User: The target is the endoribonuclease YbeY from the PVC group of bacteria. Where does this 83-residue minibinder sit on it?

Target: MTITLLNQQTNHPLNPEKIQKLAEWLAERLEPRTSNPWNEVCVVLTDDEGIVPANKEYFGKERPTDVISFRYDPVPGEDEGYTGDLIVNVDRAVQRGSEEKGADYELALYIAHGFDHLSGAEDDTPEKKKAMLDTETAWLEEIGTEALSNLFE

Starting binder: RRVRDPDAFLERQIEILRALGAPGLAEQVERILEYARSRNAILTVDIEEDLDPDSDDDVVRWHIEAVDPDGRRWTLDIEIRSR

Here is the predicted structure of the unmutated complex.
Amino acid sequence: MTITLLNQQTNHPLNPEKIQKLAEWLAERLEPRTSNPWNEVCVVLTDDEGIVPANKEYFGKERPTDVISFRYDPVPGEDEGYTGDLIVNVDRAVQRGSEEKGADYELALYIAHGFDHLSGAEDDTPEKKKAMLDTETAWLEEIGTEALSNLFE
Amino acid sequence: RRVRDPDAFLERQIEILRALGAPGLAEQVERILEYARSRNAILTVDIEEDLDPDSDDDVVRWHIEAVDPDGRRWTLDIEIRSR
Repeated sequence: MTITLLNQQTNHPLNPEKIQKLAEWLAERLEPRTSNPWNEVCVVLTDDEGIVPANKEYFGKERPTDVISFRYDPVPGEDEGYTGDLIVNVDRAVQRGSEEKGADYELALYIAHGFDHLSGAEDDTPEKKKAMLDTETAWLEEIGTEALSNLFE
Repeated sequence: RRVRDPDAFLERQIEILRALGAPGLAEQVERILEYARSRNAILTVDIEEDLDPDSDDDVVRWHIEAVDPDGRRWTLDIEIRSR
């Protein structure tokens, strides 16, 4: 699987090498949870201004959100696996991180949440929402605090 | 629900997705649109929405289908989630 990182925001300086490694580590959790292999996941780092048009277009909500994920099933007649895109709101991670466990952790959680959704996890009940958060929290605990530090410069 | 003009709908989505920086989806949508045009296929787009007005936990699913004159069927299923 190929992980591509695209930074489309300049509000908050990032350490792309650290974020790339985090995303690659999370991607290793993805393949064993799905019935098909994966070709690629693109992680797009954006801001409030960048994510609002997509949230409005697809969900009718003209306001920021944390992450938007796209999963594409394999195209018949092509020897292809799944493909995904994660649109991650860095502004929101900084804002929420200042109220919680810090911006580094919050950004990592948004990326983990995106990968959890790509794996097929659903959050349409309170029980499923808790199960997803527990899974994502366990992943971040497993990778460890050093790997999660300094995602921002 | 069934999209009335699936060709125009998908062309608009390609532009939006490229601007958003989501090249994977844009490329997949381009491929099925090009396939449908080159094979003179009947193109349909069906959209299923599960939107929660009280939260950002939304799901939208697209089922895109191209059926050529020989009756062969090509599909692309897309799941879009917010949070």

Advisor: It pairs with the target strand from Val67 to Arg71 and covers a hydrophobic patch around Tyr58, Phe59 and Phe70, flanked by charged loops. Every structure and outcome here is computed, and none is measured.

User: What does the first trial, A22V+R31W, do?

Advisor: Binder loop residue Ala22 touches target Asp85, and Arg31 in helix 2 forms a salt bridge with target Glu78. Predicted affinity rises, making this the working design. Val22 still meets Asp85, while Trp31 rests on target Val75. Added nonpolar surface may help, though neither replacement is tested alone.

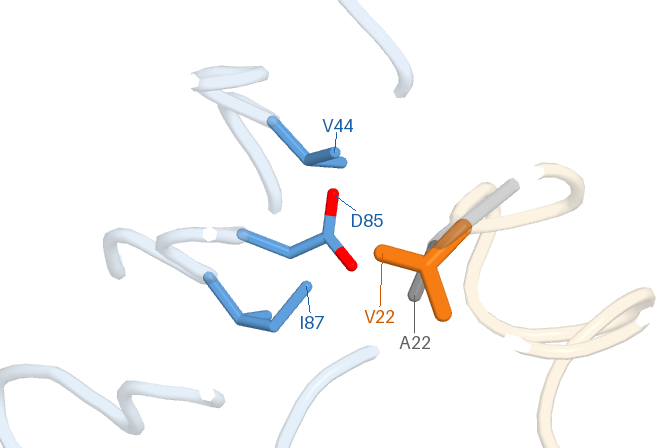
A22V near target Val44, Asp85 and Ile87, with the old side chain gray, the new one orange and target residues blue. Throughout, dashed lines are the polar contacts of just the one model drawn; the discussion ignores those that don't recur across predictions.

User: What about P23E+I78V?

Advisor: Binder Pro23 in helix 2 has no steady target contact, and Ile78 in strand 3 touches target Tyr72. Computed binding goes up, and both replacements are kept. Glu23 finds no partner, Val78 retains Tyr72, and binder Leu20 and Val22 now reach target Ile87, with Val22 also meeting Phe70. The binder may settle more snugly.

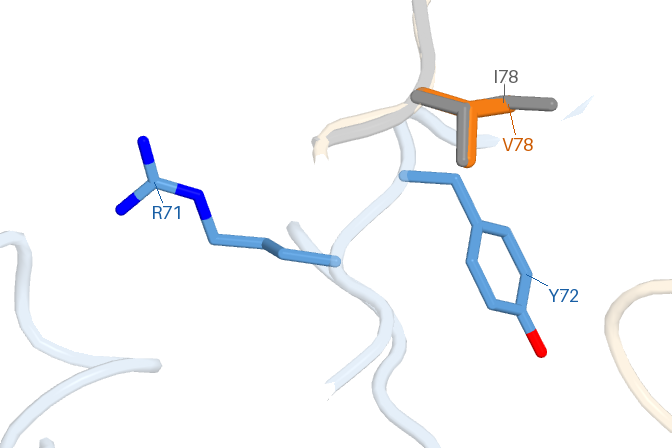
I78V beside target Arg71 and Tyr72.

User: And Q28M+D52E?

Advisor: Binder Gln28 in helix 2 touches target Tyr72 and Val75, hydrogen-bonding to the latter's backbone. Loop residue Asp52 bonds through its own backbone to target Lys61. Predicted affinity holds steady, so neither is kept. Glu52 preserves its bond, while Met28 trades one for contact with target Pro74, perhaps an even exchange.

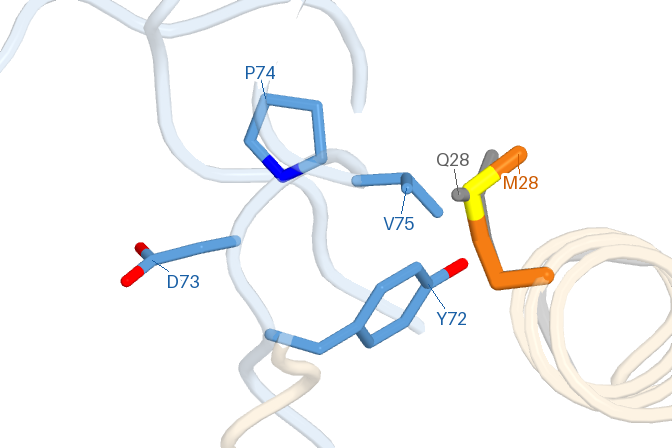
Q28M near target Tyr72, Pro74 and Val75.

User: How does Q28E compare?

Advisor: It starts from the same glutamine contacts, and computed binding is about unchanged, so Gln28 stays. Glu28 keeps target Tyr72, loses Val75 and approaches the like-charged Glu78. The glutamine's hydrogen bond seems dispensable.

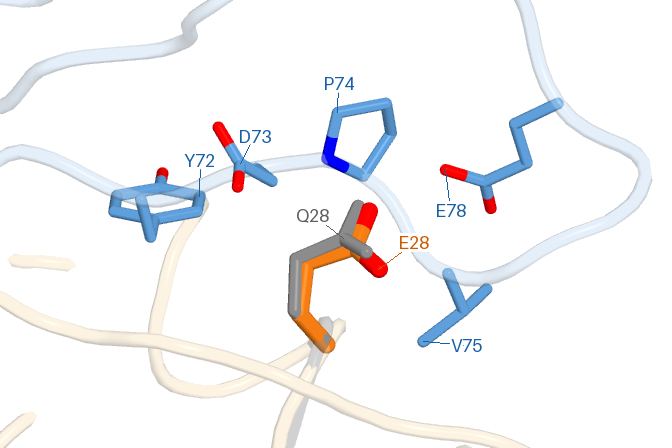
Q28E near target Tyr72, Val75 and Glu78.

User: What happens with D57Y+I80N?

Advisor: Binder loop residue Asp57 pairs with target Lys129 near Asp123, while Ile80 in strand 3 lies against target Tyr58, Phe59 and Phe70. Predicted affinity falls sharply, and the pair is dropped. Tyr57 keeps its neighbors without the salt bridge, and Asn80 loses Tyr58. A polar amide among aromatic rings is probably costly, as the lost charge may be.

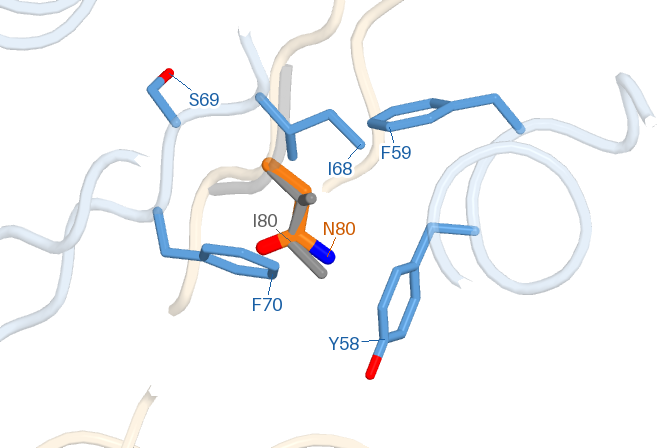
I80N among target Tyr58, Phe59 and Phe70.

User: And D58K?

Advisor: Binder Asp58 in strand 2 touches target Phe59 and forms a salt bridge with Lys61. The variant is a poorer predicted binder and is set aside. Lys58 keeps Phe59, but the bridge disappears, along with backbone bonds from binder Asp52 and Ser55 to Lys61. The acid probably holds that lysine against the binder's loop.

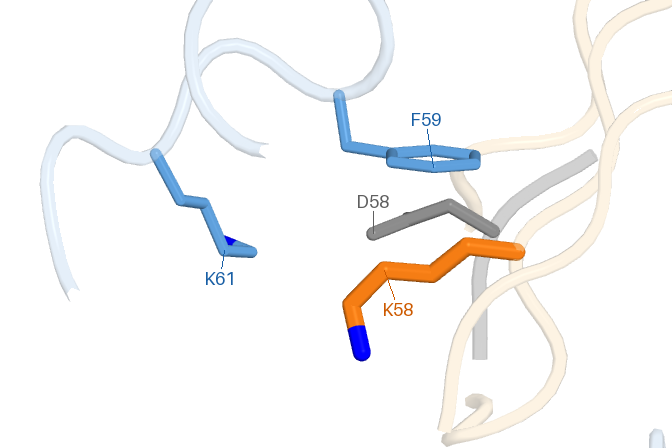
D58K beside target Phe59 and Lys61.

User: What does I16H+S82V do?

Advisor: Binder Ile16 in helix 1 touches target Glu57, and Ser82 in strand 3 touches target Phe59. Computed binding goes down, so both originals stay. His16 retains Glu57 and Val82 adds target Thr65 and Ile68, while binder Val78 loses target Tyr72. The strand may shift, but either replacement could be responsible.

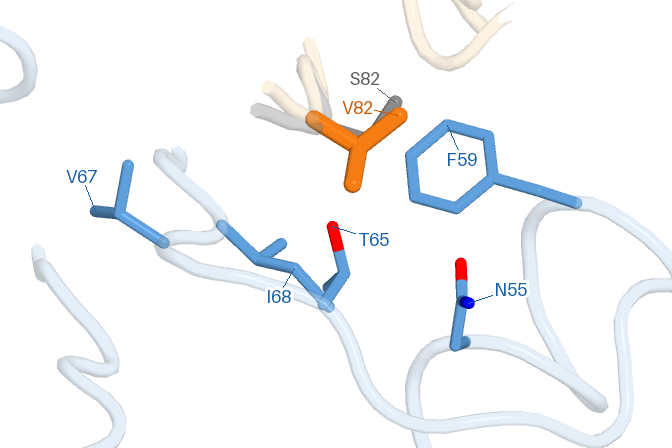
S82V near target Phe59, Thr65 and Ile68.

User: How about R83N, at the binder's C-terminus?

Advisor: Arg83 has a salt bridge with target Asp66 and pairs backbone to backbone with Val67. Predicted affinity stays level, and arginine remains. Asn83 keeps the pairing and hydrogen-bonds to target His113, with no apparent cost from losing the bridge.

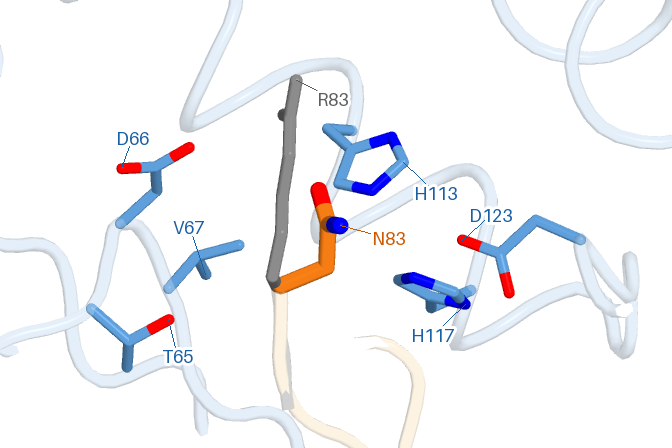
R83N near target Asp66, Val67 and His113.

User: And R83G?

Advisor: This removes the side chain that reaches target Asp66. Computed binding is much the same, and the working design stands. Gly83 still pairs with target Val67, suggesting that the arginine side chain adds little.

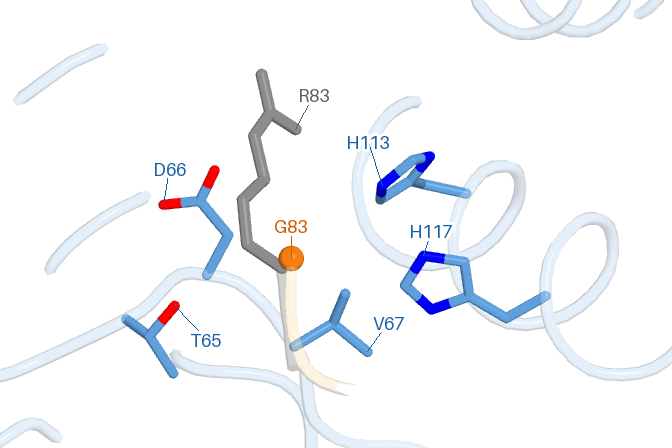
R83G near target Asp66 and Val67.

User: What about Y35I?

Advisor: Binder Tyr35 in helix 2 has no lasting contact with the target. The replacement is expected to enhance affinity and joins the working design. Ile35 only grazes target Val75, so direct contact hardly explains this. The helix may sit differently, since the backbone of binder Gly24 now bonds to target Asp85.

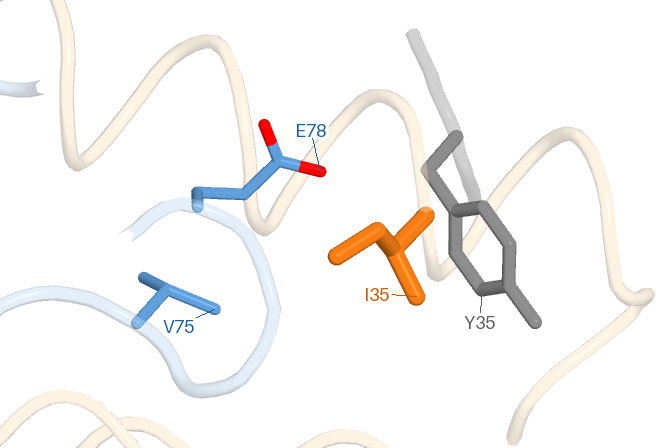
Y35I near target Val75 and Glu78.

User: How does L51Y+L76F fare?

Advisor: Binder loop residue Leu51 touches target Phe59, and Leu76 in strand 3 touches target Tyr72 and Val75. Predicted affinity is about unchanged, so the leucines stay. Tyr51 loses its contact and Phe76 keeps only Val75. New hydrogen bonds elsewhere, to target His113 and His117, may compensate.

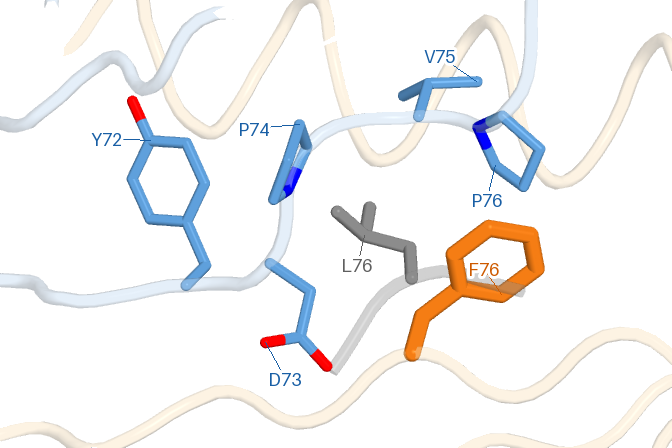
L76F near target Tyr72 and Val75.

User: And L20R?

Advisor: Binder Leu20 in helix 1 nestles against target Ala54 and Ile87. Computed binding holds level, and leucine is retained. Arg20 instead touches target Pro53 and bonds to the Gly50 backbone, which plausibly offsets the lost packing.

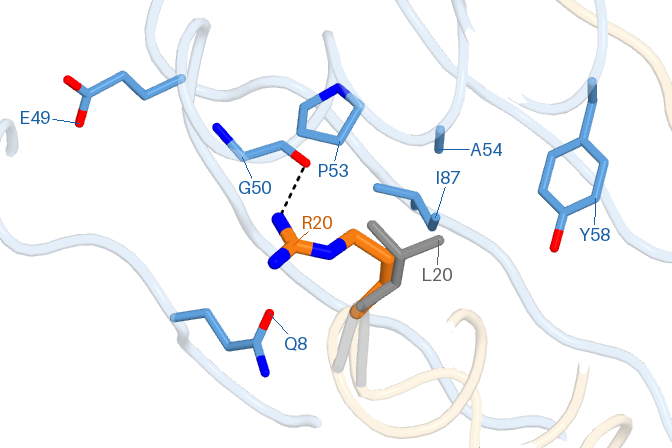
L20R near target Gly50, Pro53, Ala54 and Ile87.

User: What comes of Q28Y+I80F?

Advisor: Binder Gln28 now touches target Tyr72 and Pro74 and bonds to Val75, while Ile80 sits on the aromatic patch. Predicted affinity falls, and neither is kept. Tyr28 retains Tyr72 and bonds to target Asp79. Phe80 keeps the same aromatic partners, but binder Leu17 loses target Phe70, so the larger ring may crowd the patch.

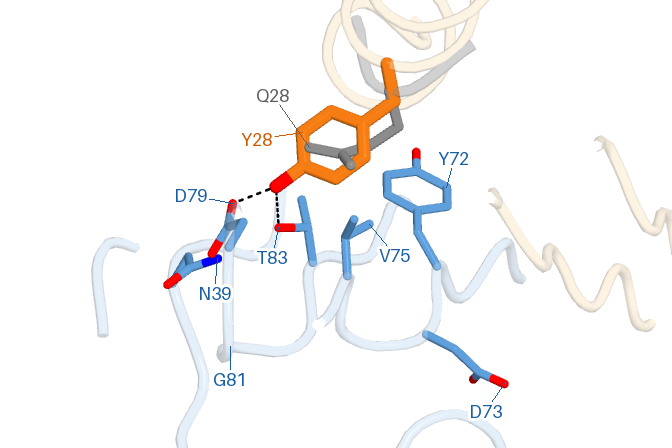
Q28Y near target Tyr72, Val75 and Asp79.

User: And V60I+D77P?

Advisor: Binder Val60 in strand 2 touches target Phe59, and Asp77 in strand 3 only brushes target Arg71 through Asp73. Computed binding scarcely moves, leaving the working design as it is. Ile60 adds target Tyr58 and Pro77 rests on Asp73, contacts that apparently bring no net benefit.

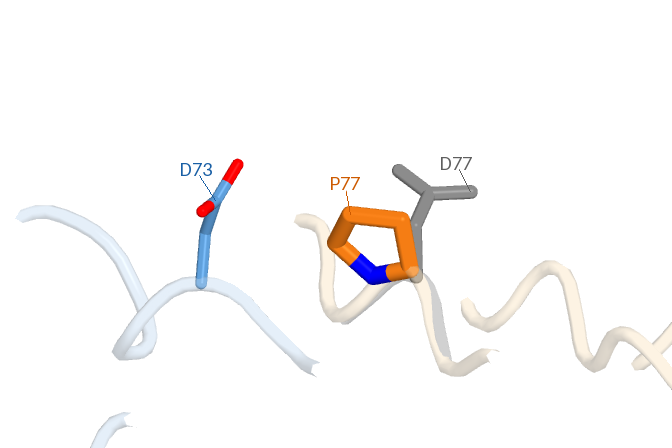
D77P beside target Asp73.

User: What does W31A do?

Advisor: Binder Trp31 currently lies against target Glu78 and Gly81. Predicted affinity is similar, and tryptophan stays. Ala31 makes no steady contact, suggesting that the ring contributes little in this design.

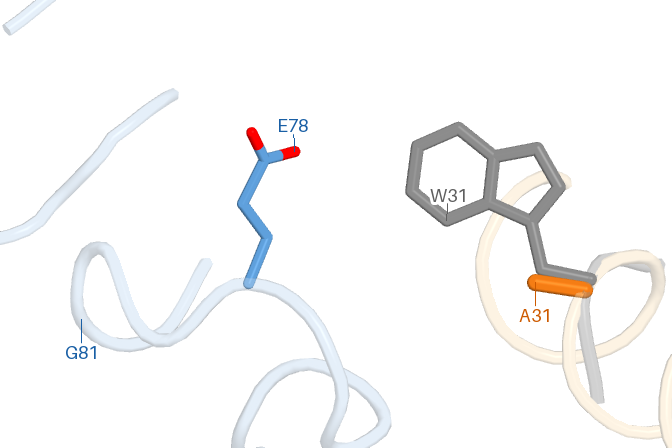
W31A near target Glu78 and Gly81.

User: How about I35F+R83Y?

Advisor: Binder Ile35 skims target Val75, and Arg83 engages target Asp66 and Val67. The pair is expected to reduce affinity and is dropped. Phe35 has no steady partner, while Tyr83 gives up the salt bridge and reaches target Ser69, His113 and His117. Binder Gly24 and Leu25 lose their backbone bonds to target Asp85, possibly outweighing those gains.

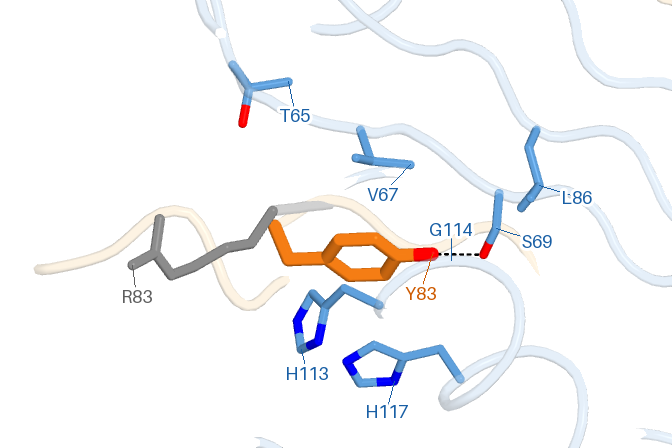
R83Y near target Val67, Ser69, His113 and His117.

User: And L51H+W62Y?

Advisor: Binder Leu51 touches target Phe59, and Trp62 in strand 2 touches target Tyr58. Computed binding goes down, so neither carries forward. His51 loses Phe59, while Tyr62 still meets Tyr58. Losing that Phe59 contact is tolerated in the L51Y trial, so the smaller ring at 62 is a plausible cause, though backbone bonds to target Asp85 also vanish.

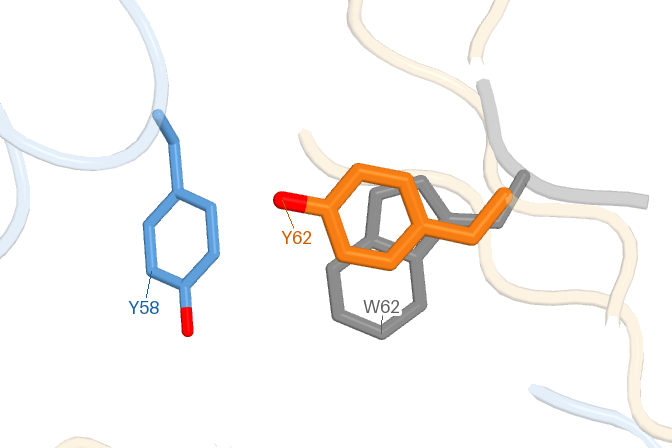
W62Y beside target Tyr58.

User: What happens with L76E+R81L?

Advisor: In binder strand 3, Leu76 touches target Tyr72 and Val75, while Arg81 touches target His117 and Glu122 and forms a salt bridge with Asp123. This is a poorer predicted binder and is set aside. Glu76 swaps its packing for a bond to the target Asp73 backbone. Leu81 keeps His117 and its backbone pairing with target Ser69, but loses both acids. Either loss could matter.

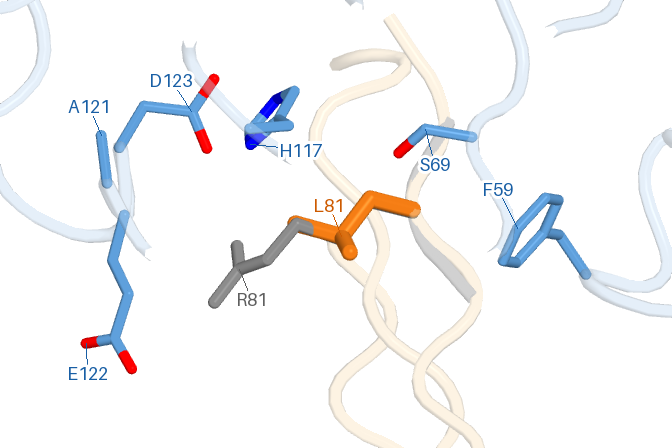
R81L near target Ser69, His117, Glu122 and Asp123.

User: And L17F+D57M?

Advisor: Binder Leu17 in helix 1 touches target Phe70, and Asp57 pairs with target Lys129. Predicted affinity falls, and both originals stay. Phe17 adds target Tyr58, while Met57 touches Lys129 without a salt bridge. Both trials that remove this charge fare worse, hinting that it matters, but neither isolates it.

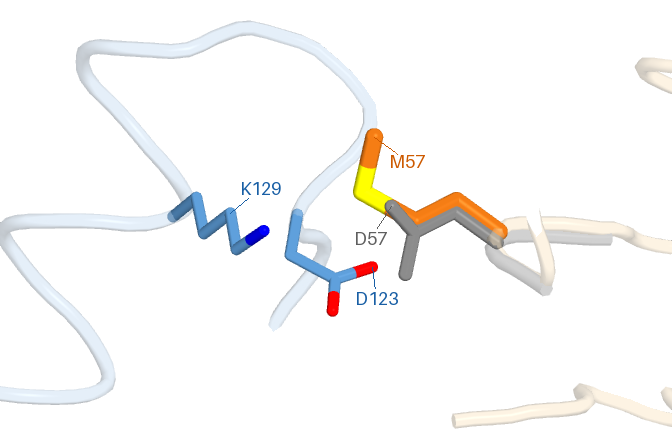
D57M near target Asp123 and Lys129.

User: Which design is best overall?

Advisor: The working design carrying A22V+P23E+R31W+Y35I+I78V is best. It is a far better predicted binder than the start, with a confidently modelled interface.

Final binder: RRVRDPDAFLERQIEILRALGVEGLAEQVEWILEIARSRNAILTVDIEEDLDPDSDDDVVRWHIEAVDPDGRRWTLDVEIRSR

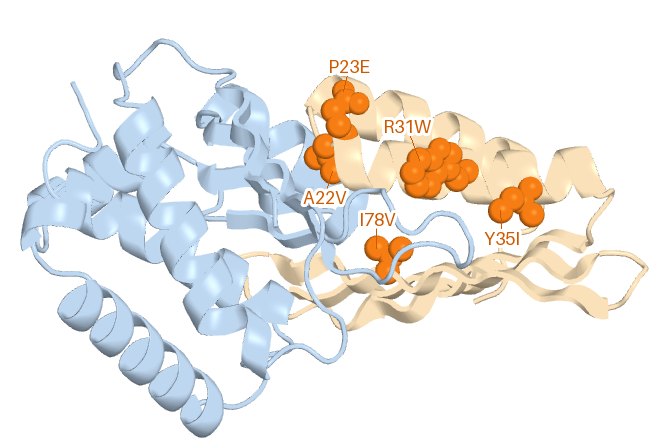
The final complex, with the target pale blue, the binder pale orange and side chains that differ from the start as orange spheres.

User: What does this target want from a binder?

Advisor: The predictions favor a strand whose backbone, at binder positions 79, 81 and 83, pairs with target Arg71, Ser69 and Val67. Beside it, hydrophobic binder residues Leu17, Val60, Trp62 and Ile80 cover the aromatic patch, Val22 reaches target Ile87, and Leu25 and Leu76 meet target Tyr72. Isoleucine is preferred to tyrosine at binder position 35, apparently for indirect reasons.

The clearest charge preference is an acid at binder position 58, facing target Lys61. Paired trials also suggest keeping binder Asp57 for target Lys129 and binder Arg81 for target Asp123. Binder positions 20, 28, 31 and 83 tolerate the single replacements tried.

The predictions argue against a positive charge at binder position 58 and, less certainly, against a polar or bulkier residue at 80, a smaller ring at 62, or added contacts that cost the backbone bonds to target Asp85.